A face made mostly of helix, with acidic side chains set among aromatic and aliphatic ones, poses a mixed chemical problem: a binder has to cover the greasy parts without leaving a buried carboxylate short of partners. The face here belonged to a FAR1 domain-containing protein from Triticum urartu, and the binder was a 125-residue nanobody. All structures, and every verdict on whether an edit helped, hurt or made no difference, were computed rather than measured.

Target sequence, possibly a single domain: MFKPYVGMKFGSLAEAYDFYNTYSWVLGFSIRNGDNFVNVKDIQTMQEYKCQCSGINKNAIRSTTRCGCKAELRVHLNDCGEWYVKSFKEEHN

Starting nanobody: QVQLVETGGGLVQAGGSLRLSCAASGRLSSFYRIAWFRQAPGTEREFVALIMSSGFTFYADSVKGRFVISRDNDKNMAYLQMNSLKSEDTAIYYCGAYQIGGGGNFFDPEPYEYWGQGTQVTVSS

Computed backbone of the complex, before any changes:
């Protein structure tokens, strides 16, 4: 029904998370925080979300079916105060 | 506190059109997203359409190409233009408010905190 695309914009980081979390649910994977960047003024300007591949203890049934998942979304904050998709890696090639 | 009121439902012949409105109290656009859901008798409440603050829209496959969601932030309103209506579209239509950053799947009714009382849409064949 939908997927992320480069340049897609959000009004806040929270809205970007909601979008990607829903996308991951629809496709059957879970996400976790990846890298982030905080500038010298203590303003976060980048957040990465990654597929949560199982490596914990295999209590999560879904993680055992998704080992090696490389799905990723990276969002950046622009000068206008908008978050936008900088890049994304689609899990299902 | 948020209150939502749906209007615009009614009886319409197949192939016809209706426009639903969702009026929200307070300042919704900063904290909540409005989505449309519907529920036919004996079924679960199902996702219909959502519009994000960026203007990006989502539609259930069953309504894609026939329904158009829009919003007017100045009036605190969300709209659902329903065209080419089918008997399968007969349902009570609800608007729901989903808190931005609240998590969960926004295609599922569970994360929505507030709902209107609904407006009936009946499509006769």
């Amino acid at each position: 029904m939908f997927k992320p695309y480069v340049g897609m914009k959000f009004g806040s980081l929270a809205e970007a998370y909601d979008f990607y979390n829903t996308y991951s649910w629809v496709l059957g994977f879970s996400i976790r925080n990846g890298d982030n960047f905080v500038n010298v003024k203590d303003i976060q300007t980048m957040q990465e979300y990654k597929c949560q591949c199982s490596g914990i203890n295999k209590n999560a049934i879904r993680s055992t079916t998704r080992c090696g998942c490389k799905a990723e979304l990276r969002v950046h904050l622009n000068d206008c105060g908008e978050w936008y998709v900088k890049s994304f890696k689609e899990e299902h090639n | 506190q948020v209150q939502l009121v749906e209007t615009g439902g009614g009886l319409v012949q197949a192939g016809g059109s209706l426009r639903l409105s969702c009026a929200a109290s307070g300042r919704l656009s900063s904290f909540y997203r409005i989505a449309w859901f519907r529920q036919a008798p004996g079924t679960e409440r199902e996702f219909v359409a959502l519009i994000m603050s960026s203007g990006f829209t989502f539609y259930a496959d069953s309504v894609k190409g026939r329904f158009v969601i829009s919003r007017d932030n100045d009036k605190n309103m969300a709209y659902l233009q329903m065209n080419s209506l089918k008997s399968e579209d007969t349902a009570i239509y609800y608007c729901g408010a989903y808190q931005i950053g609240g998590g969960g799947n926004f295609f599922d009714p569970e994360p929505y905190e507030y709902w209107g009382q609904g407006t009936q849409v009946t499509v006769s064949s």

Numbering is sequential along each chain and follows no antibody scheme. In the starting model, the binder's CDR1 and CDR2 met target Glu15, while CDR3 ran along the target helix from Ala14 to Val26. Each step edited the best design so far, called the template.

The first step, G103A in CDR3, was predicted to come out behind the template. Binder Gly103 had only grazed target Tyr17, Asp18 and Asn21, and the alanine variant had no reliable docked position. The added methyl may have disturbed the loop's shape, though the contacts did not show how.

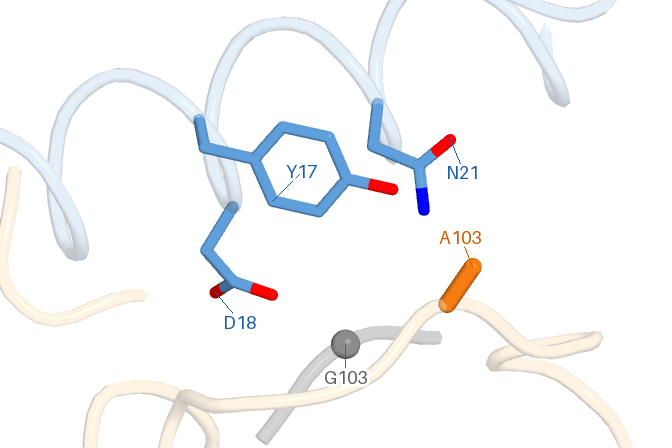
G103A near target Tyr17, Asp18 and Asn21, with old side chains in gray, new ones in orange and target residues in blue. Dashes in these pictures mark polar contacts in a single prediction; the text follows the consensus of the predictions, so the two can differ.

When R33N/Y98L/G101N/G103Y was introduced, predicted binding weakened. Arg33 in CDR1 had formed a salt bridge with target Glu15, while Tyr98 and the Gly101 backbone in CDR3 had hydrogen-bonded to target Asp18. The variant could not be placed confidently, and no single edit could be blamed.

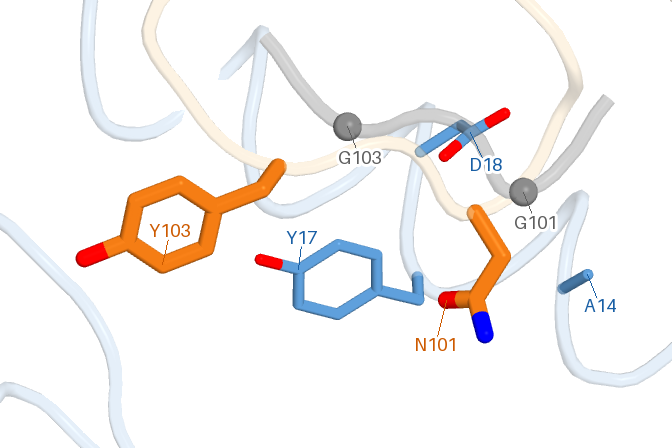
G101N and G103Y with target Ala14, Tyr17 and Asp18.

F56I/G102R gave a predicted affinity gain and became the template. In CDR2, Phe56 had rested on target Tyr5 and Met8, and the smaller isoleucine kept only Met8. In CDR3, position 102 went from brushing target Asp18 to hydrogen-bonding with it through the backbone. Arginine's charge may also have suited this acidic surface, but neither edit was tried alone.

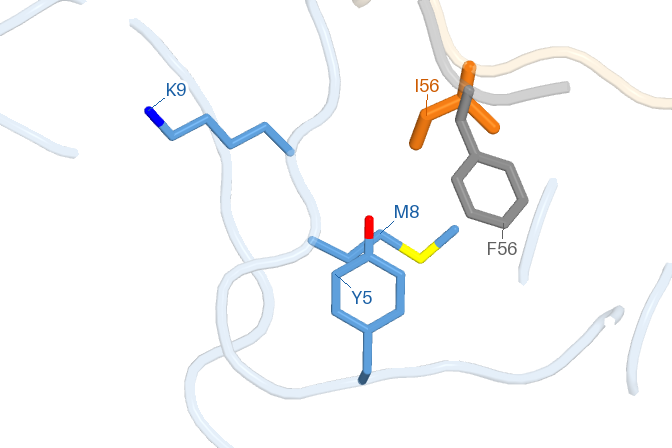
F56I beside target Tyr5, Met8 and Lys9.

With G101Y/F107Y, both in CDR3, the modelled grip loosened sharply. Binder Gly101 had bonded to target Asp18, and Phe107 had lain against target Phe2, Thr22 and Val26. No dependable pose emerged. A ring replacing glycine could have crowded the helix, or the new hydroxyl at 107 could have been awkward to bury.

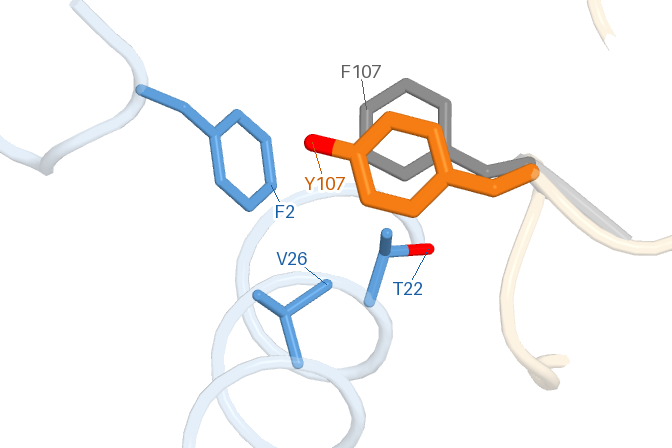
F107Y laid onto the earlier pose, with target Phe2, Thr22 and Val26.

S53F/N105E was expected to fall far behind the template. Ser53 in CDR2 had hydrogen-bonded to target Glu15, and Asn105 in CDR3 had leaned on target Trp25. The new placement was uncertain, but phenylalanine lacks serine's hydroxyl, and glutamate brought negative charge toward an already acidic face.

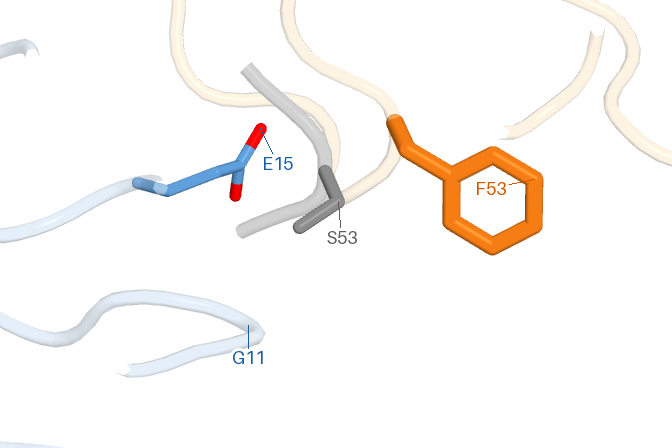
S53F laid onto the earlier pose, with target Gly11 and Glu15.

Introducing F58L/G101S/G104Y/F106L greatly weakened predicted binding and left no trustworthy pose. Phe58 in CDR2 had covered target Phe2 and Phe19, and Phe106 in CDR3 had covered target Asp18, Phe19 and Thr22. The two binder glycines had made backbone hydrogen bonds to the helix. Shrinking the rings while enlarging the glycines plausibly spoiled the fit.

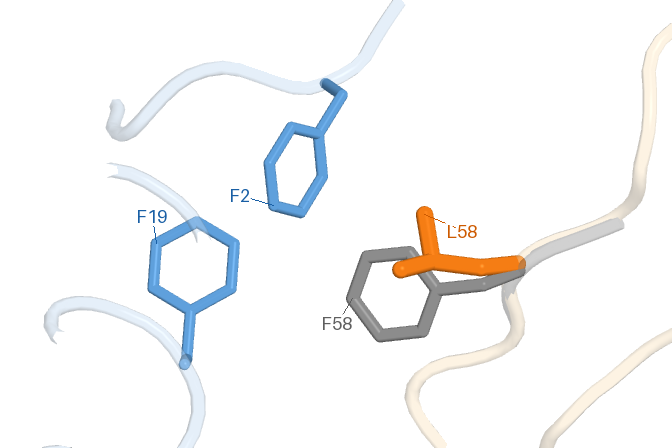
F58L laid onto the earlier pose, with target Phe2 and Phe19.

F106P alone gave predicted parity and was not kept. The binder nevertheless shifted, with proline sitting on target Thr22 and Trp25 in place of phenylalanine's contacts with Asp18, Phe19 and Thr22. Binder Met52 reached target Asp18 and Thr22, while the binder's Arg33 salt bridge and Ser53 backbone bond to target Glu15 disappeared. The gains and losses apparently cancelled.

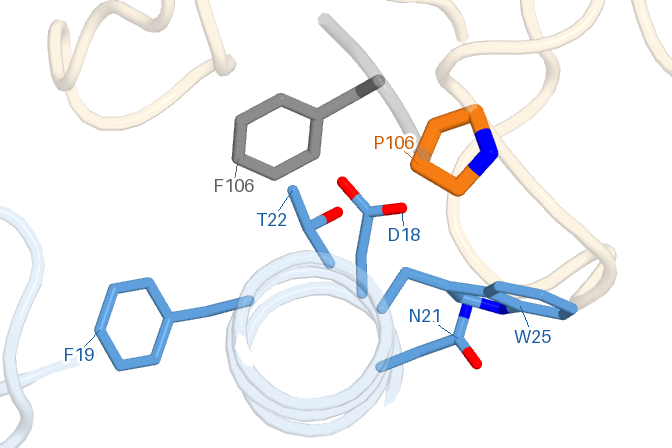
F106P with target Asp18, Phe19, Asn21, Thr22 and Trp25.

The computed grip of R33Y/S53K/G101W/F106V was far looser than the template's. These edits touched all three CDRs, replacing the residues that had bonded to target Glu15, Asp18 and Thr22. With no credible pose to inspect, the cause remained unresolved.

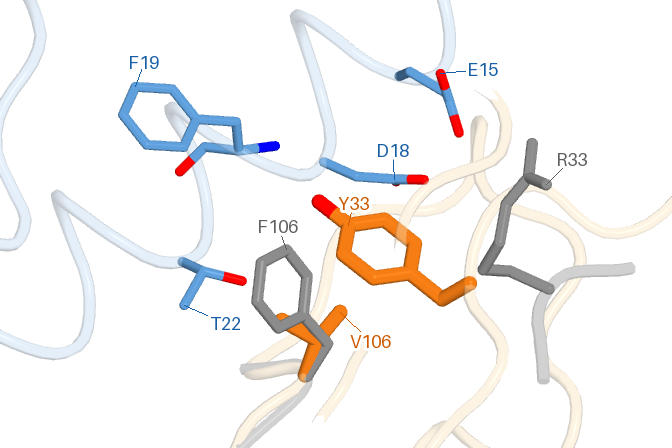
R33Y and F106V laid onto the earlier pose, with target Glu15, Asp18, Phe19 and Thr22.

S30G/I100L/G103P/F106P was predicted to come out ahead, and all four edits were carried forward. The pose shifted again, with binder Pro106 on target Thr22 and Trp25, and binder Arg33 leaving target Glu15 for Asp18. In CDR3, Leu100 touched target Asp18 as well as the Ala14 that isoleucine had reached. Pro103 gave up a backbone bond to Asp18 and only skimmed target Tyr17, while Gly30 in CDR1 hardly reached the target.

Since F106P alone had been neutral, the gain seemed to need at least one companion edit. The prolines may have stiffened CDR3 in a useful shape.

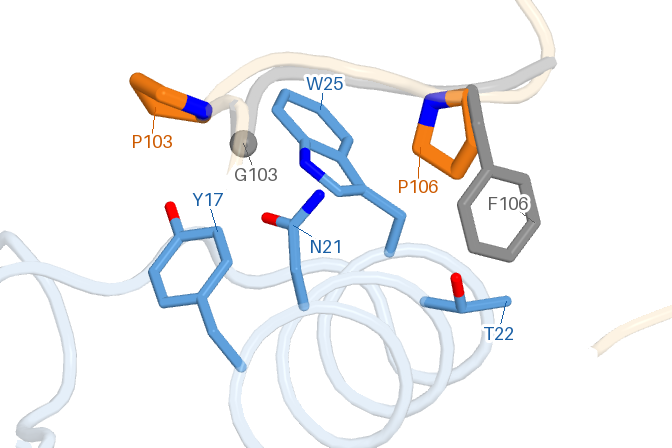
F106P and G103P, with the old binder laid onto the new pose, near target Tyr17, Asn21, Thr22 and Trp25.

When L100I/R102Y went into this template, predicted binding weakened. Binder Ile100 added a contact with target Glu15, and Tyr102 stayed as peripheral as arginine had been. However, the backbone hydrogen bond between binder Gly101 and target Ala14 vanished, which may have mattered, as may the lost positive charge.

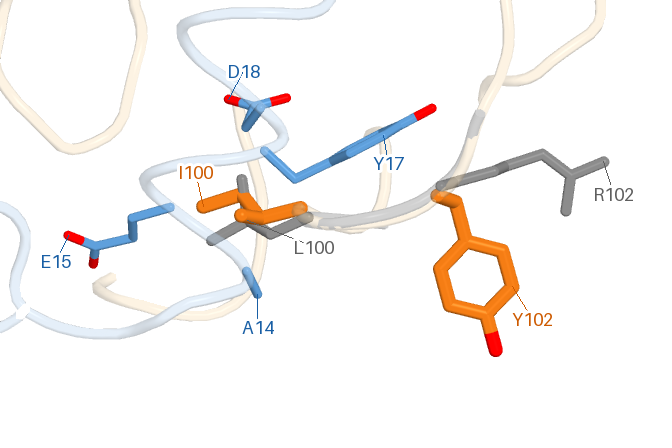
L100I and R102Y with target Ala14, Glu15, Tyr17 and Asp18.

M52S/S53H in CDR2 produced a large predicted affinity loss. Binder Met52 had spread over target Asp18, Phe19 and Thr22, whereas serine scarcely reached Asp18. Position 53 only grazed target Glu15 either way, so the missing methionine surface was the likelier cause.

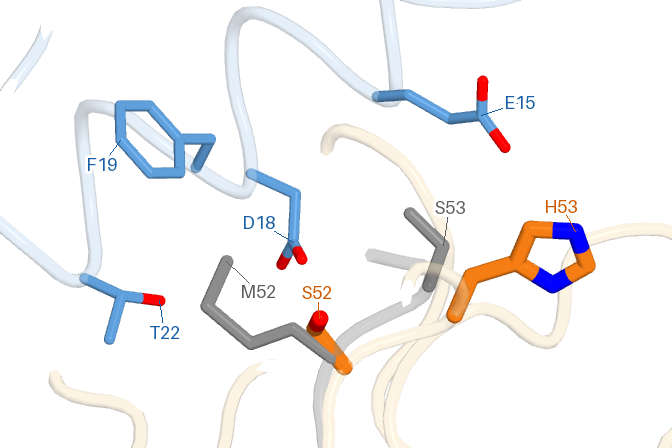
M52S and S53H with target Glu15, Asp18, Phe19 and Thr22.

With Y98D, the modelled grip loosened greatly and the pose became unreliable. Binder Tyr98 had by then been only lightly touching target Asp18 and Asn21. Repulsion between the new carboxylate and Asp18 was a reasonable explanation, though the ring may also have supported CDR3.

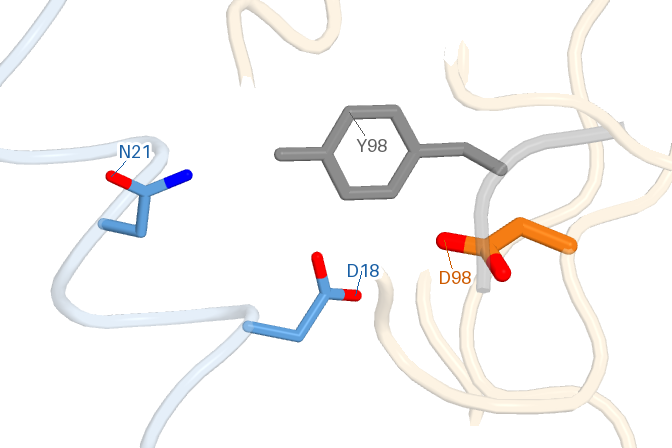
Y98D near target Asp18 and Asn21.

F58W/G101F was expected to trail the template. Binder Trp58 kept target Phe2 and Val26 but lost Thr22. Binder Phe101 lay against target Ala14 and Tyr17, replacing glycine's backbone bond to Ala14. The extra aromatic surface apparently did not repay those losses.

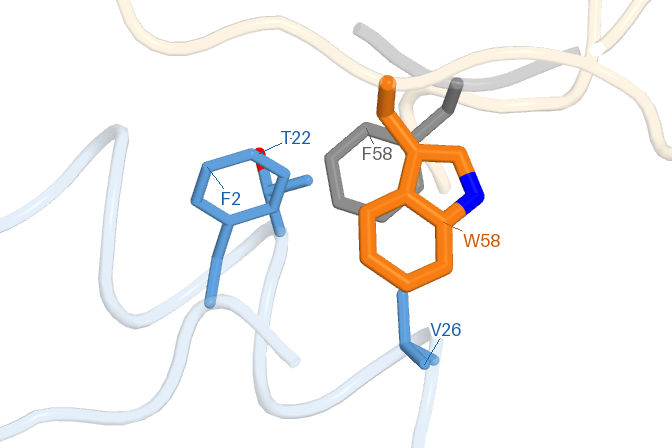
F58W with target Phe2, Thr22 and Val26.

Adding I56Y/L100A weakened predicted binding. Binder Tyr56 reached target Met8 and Phe19 in addition to Phe2, but Ala100 no longer covered target Ala14. The binder's Gly101 bond to Ala14 and its Phe107 contact with target Thr22 also went, suggesting that CDR3 sat less snugly.

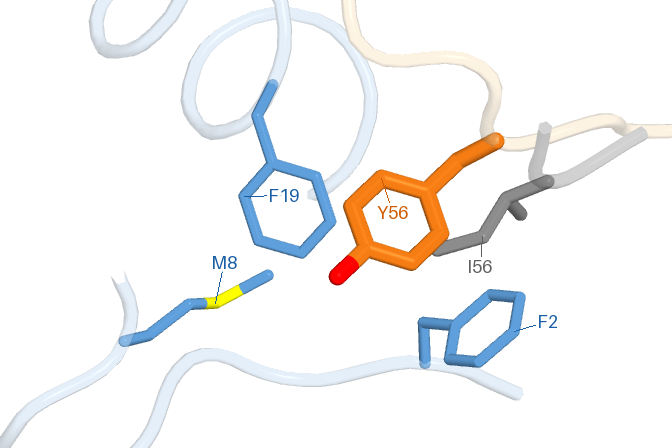
I56Y with target Phe2, Met8 and Phe19.

F58Y gave a predicted affinity gain and became the template. The binder's ring stayed on target Thr22 and Val26 and lost its contact with Phe2. The added hydroxyl showed no hydrogen bond to the target, so the contacts did not explain the improvement.

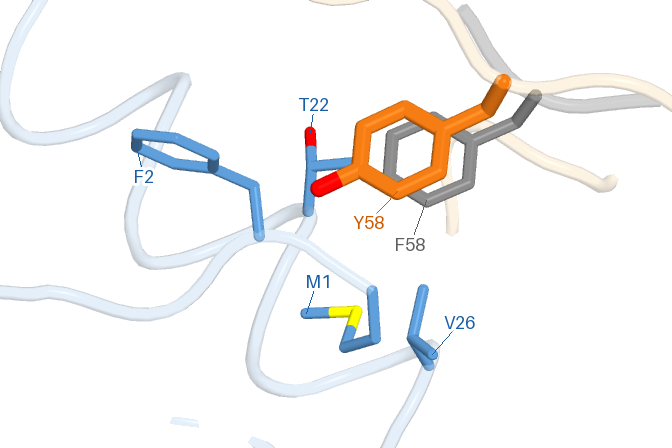
F58Y with target Met1, Phe2, Thr22 and Val26.

The computed grip of Y58M/G101V/R102H/G104A loosened markedly. Binder Met58 exchanged target Thr22 for Phe2, and Val101 settled against target Ala14. His102 remained marginal, and Ala104 preserved the backbone bonds to target Asn21 and Trp25. Such modest contact changes did not account for so large a drop.

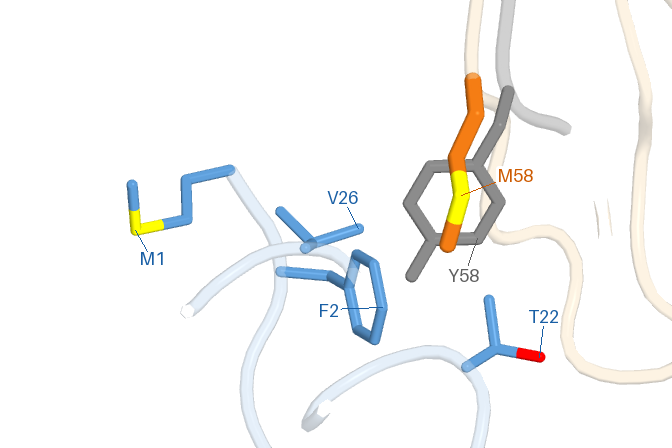
Y58M with target Met1, Phe2, Thr22 and Val26.

Y98A/P106E was predicted to land far behind the template, with no convincing pose. Alanine removed the binder's ring near target Asp18, and glutamate put a flexible, charged chain where proline had rested on target Thr22 and Trp25. Either could have unsettled CDR3.

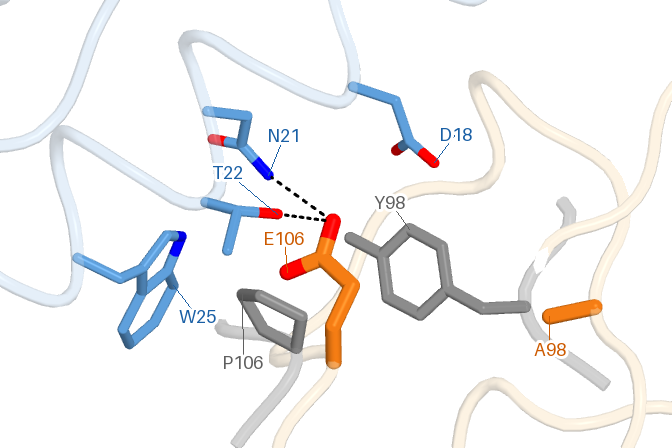
P106E and Y98A with target Asp18, Asn21, Thr22 and Trp25.

When N105Y was introduced, predicted binding fell steeply. Tyrosine still touched target Trp25, as asparagine had, but binder Phe107 lost both Thr22 and Trp25 on the target. The larger side chain seemed to displace a useful neighbor.

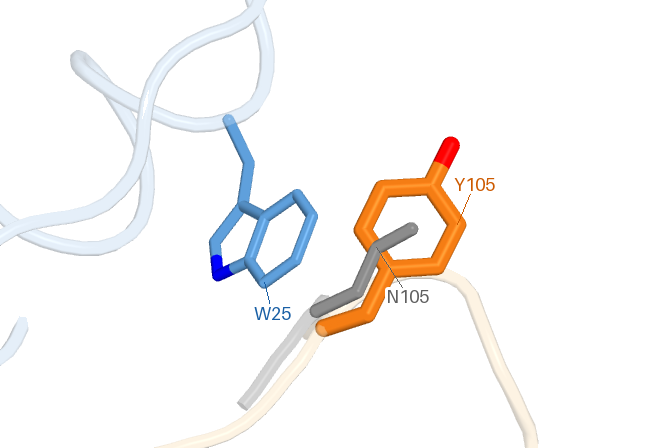
N105Y against target Trp25.

R33T/Y98R gave predicted parity, and the template stayed. Binder Arg33 had been making a salt bridge with target Asp18 and a hydrogen bond to target Thr22. Threonine kept a hydrogen bond to Asp18, while Arg98 took over the salt bridge, suggesting that the positive charge could come from either loop.

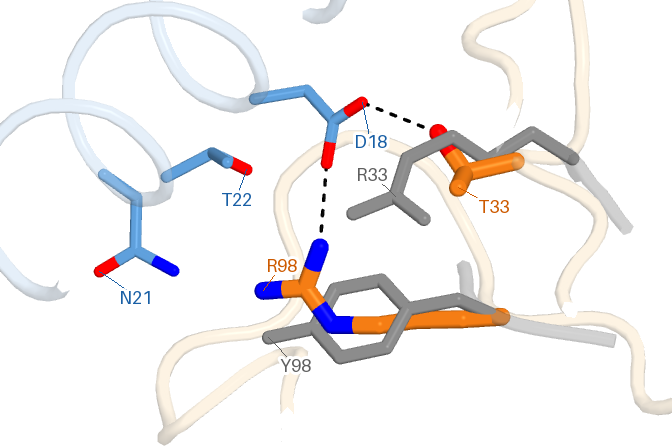
R33T and Y98R with target Asp18, Asn21 and Thr22.

The best design overall was the template reached with F58Y, carrying S30G/F56I/F58Y/I100L/G102R/G103P/F106P. It was predicted to bind far better than the start, although its modelled interface was only moderately confident.

Its sequence: QVQLVETGGGLVQAGGSLRLSCAASGRLSGFYRIAWFRQAPGTEREFVALIMSSGITYYADSVKGRFVISRDNDKNMAYLQMNSLKSEDTAIYYCGAYQLGRPGNPFDPEPYEYWGQGTQVTVSS

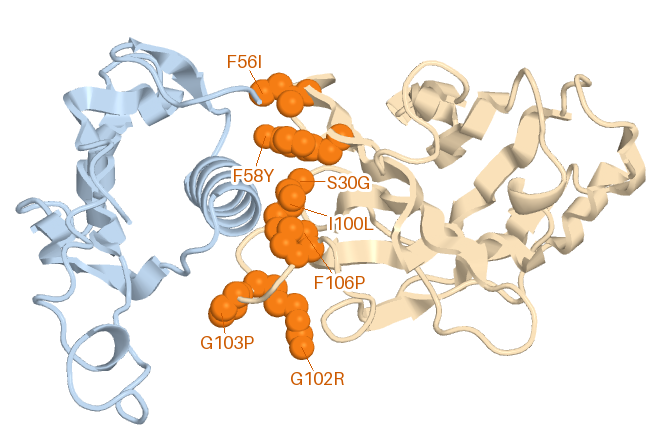
The whole final complex, with the target in pale blue, the binder in pale orange and side chains that differ from the start as orange spheres.

The predictions favored a binder centered on target Asp18, Thr22 and Trp25. Asp18 suited a positive partner, supplied by binder Arg33 or, in the paired swap, Arg98, while the original salt bridge to target Glu15 could be given up. Around it, the favored binder had hydrophobic side chains: Met52 over target Phe19 and Thr22, Ile56 on Phe2 and Phe19, and Leu100 on Ala14. Binder Tyr58, preferred to phenylalanine, covered target Thr22 and Val26. In CDR3, the Gly104 backbone bonded to target Asn21 and Trp25, while Asn105, Pro106 and Phe107 gathered around Trp25.

The clearest things to avoid were aspartate at binder position 98 and a bulky ring at 105. The predictions also leaned against shrinking Met52 or Leu100, placing glutamate at 105 or 106, and replacing Gly101, although those edits were only ever seen in combination with others.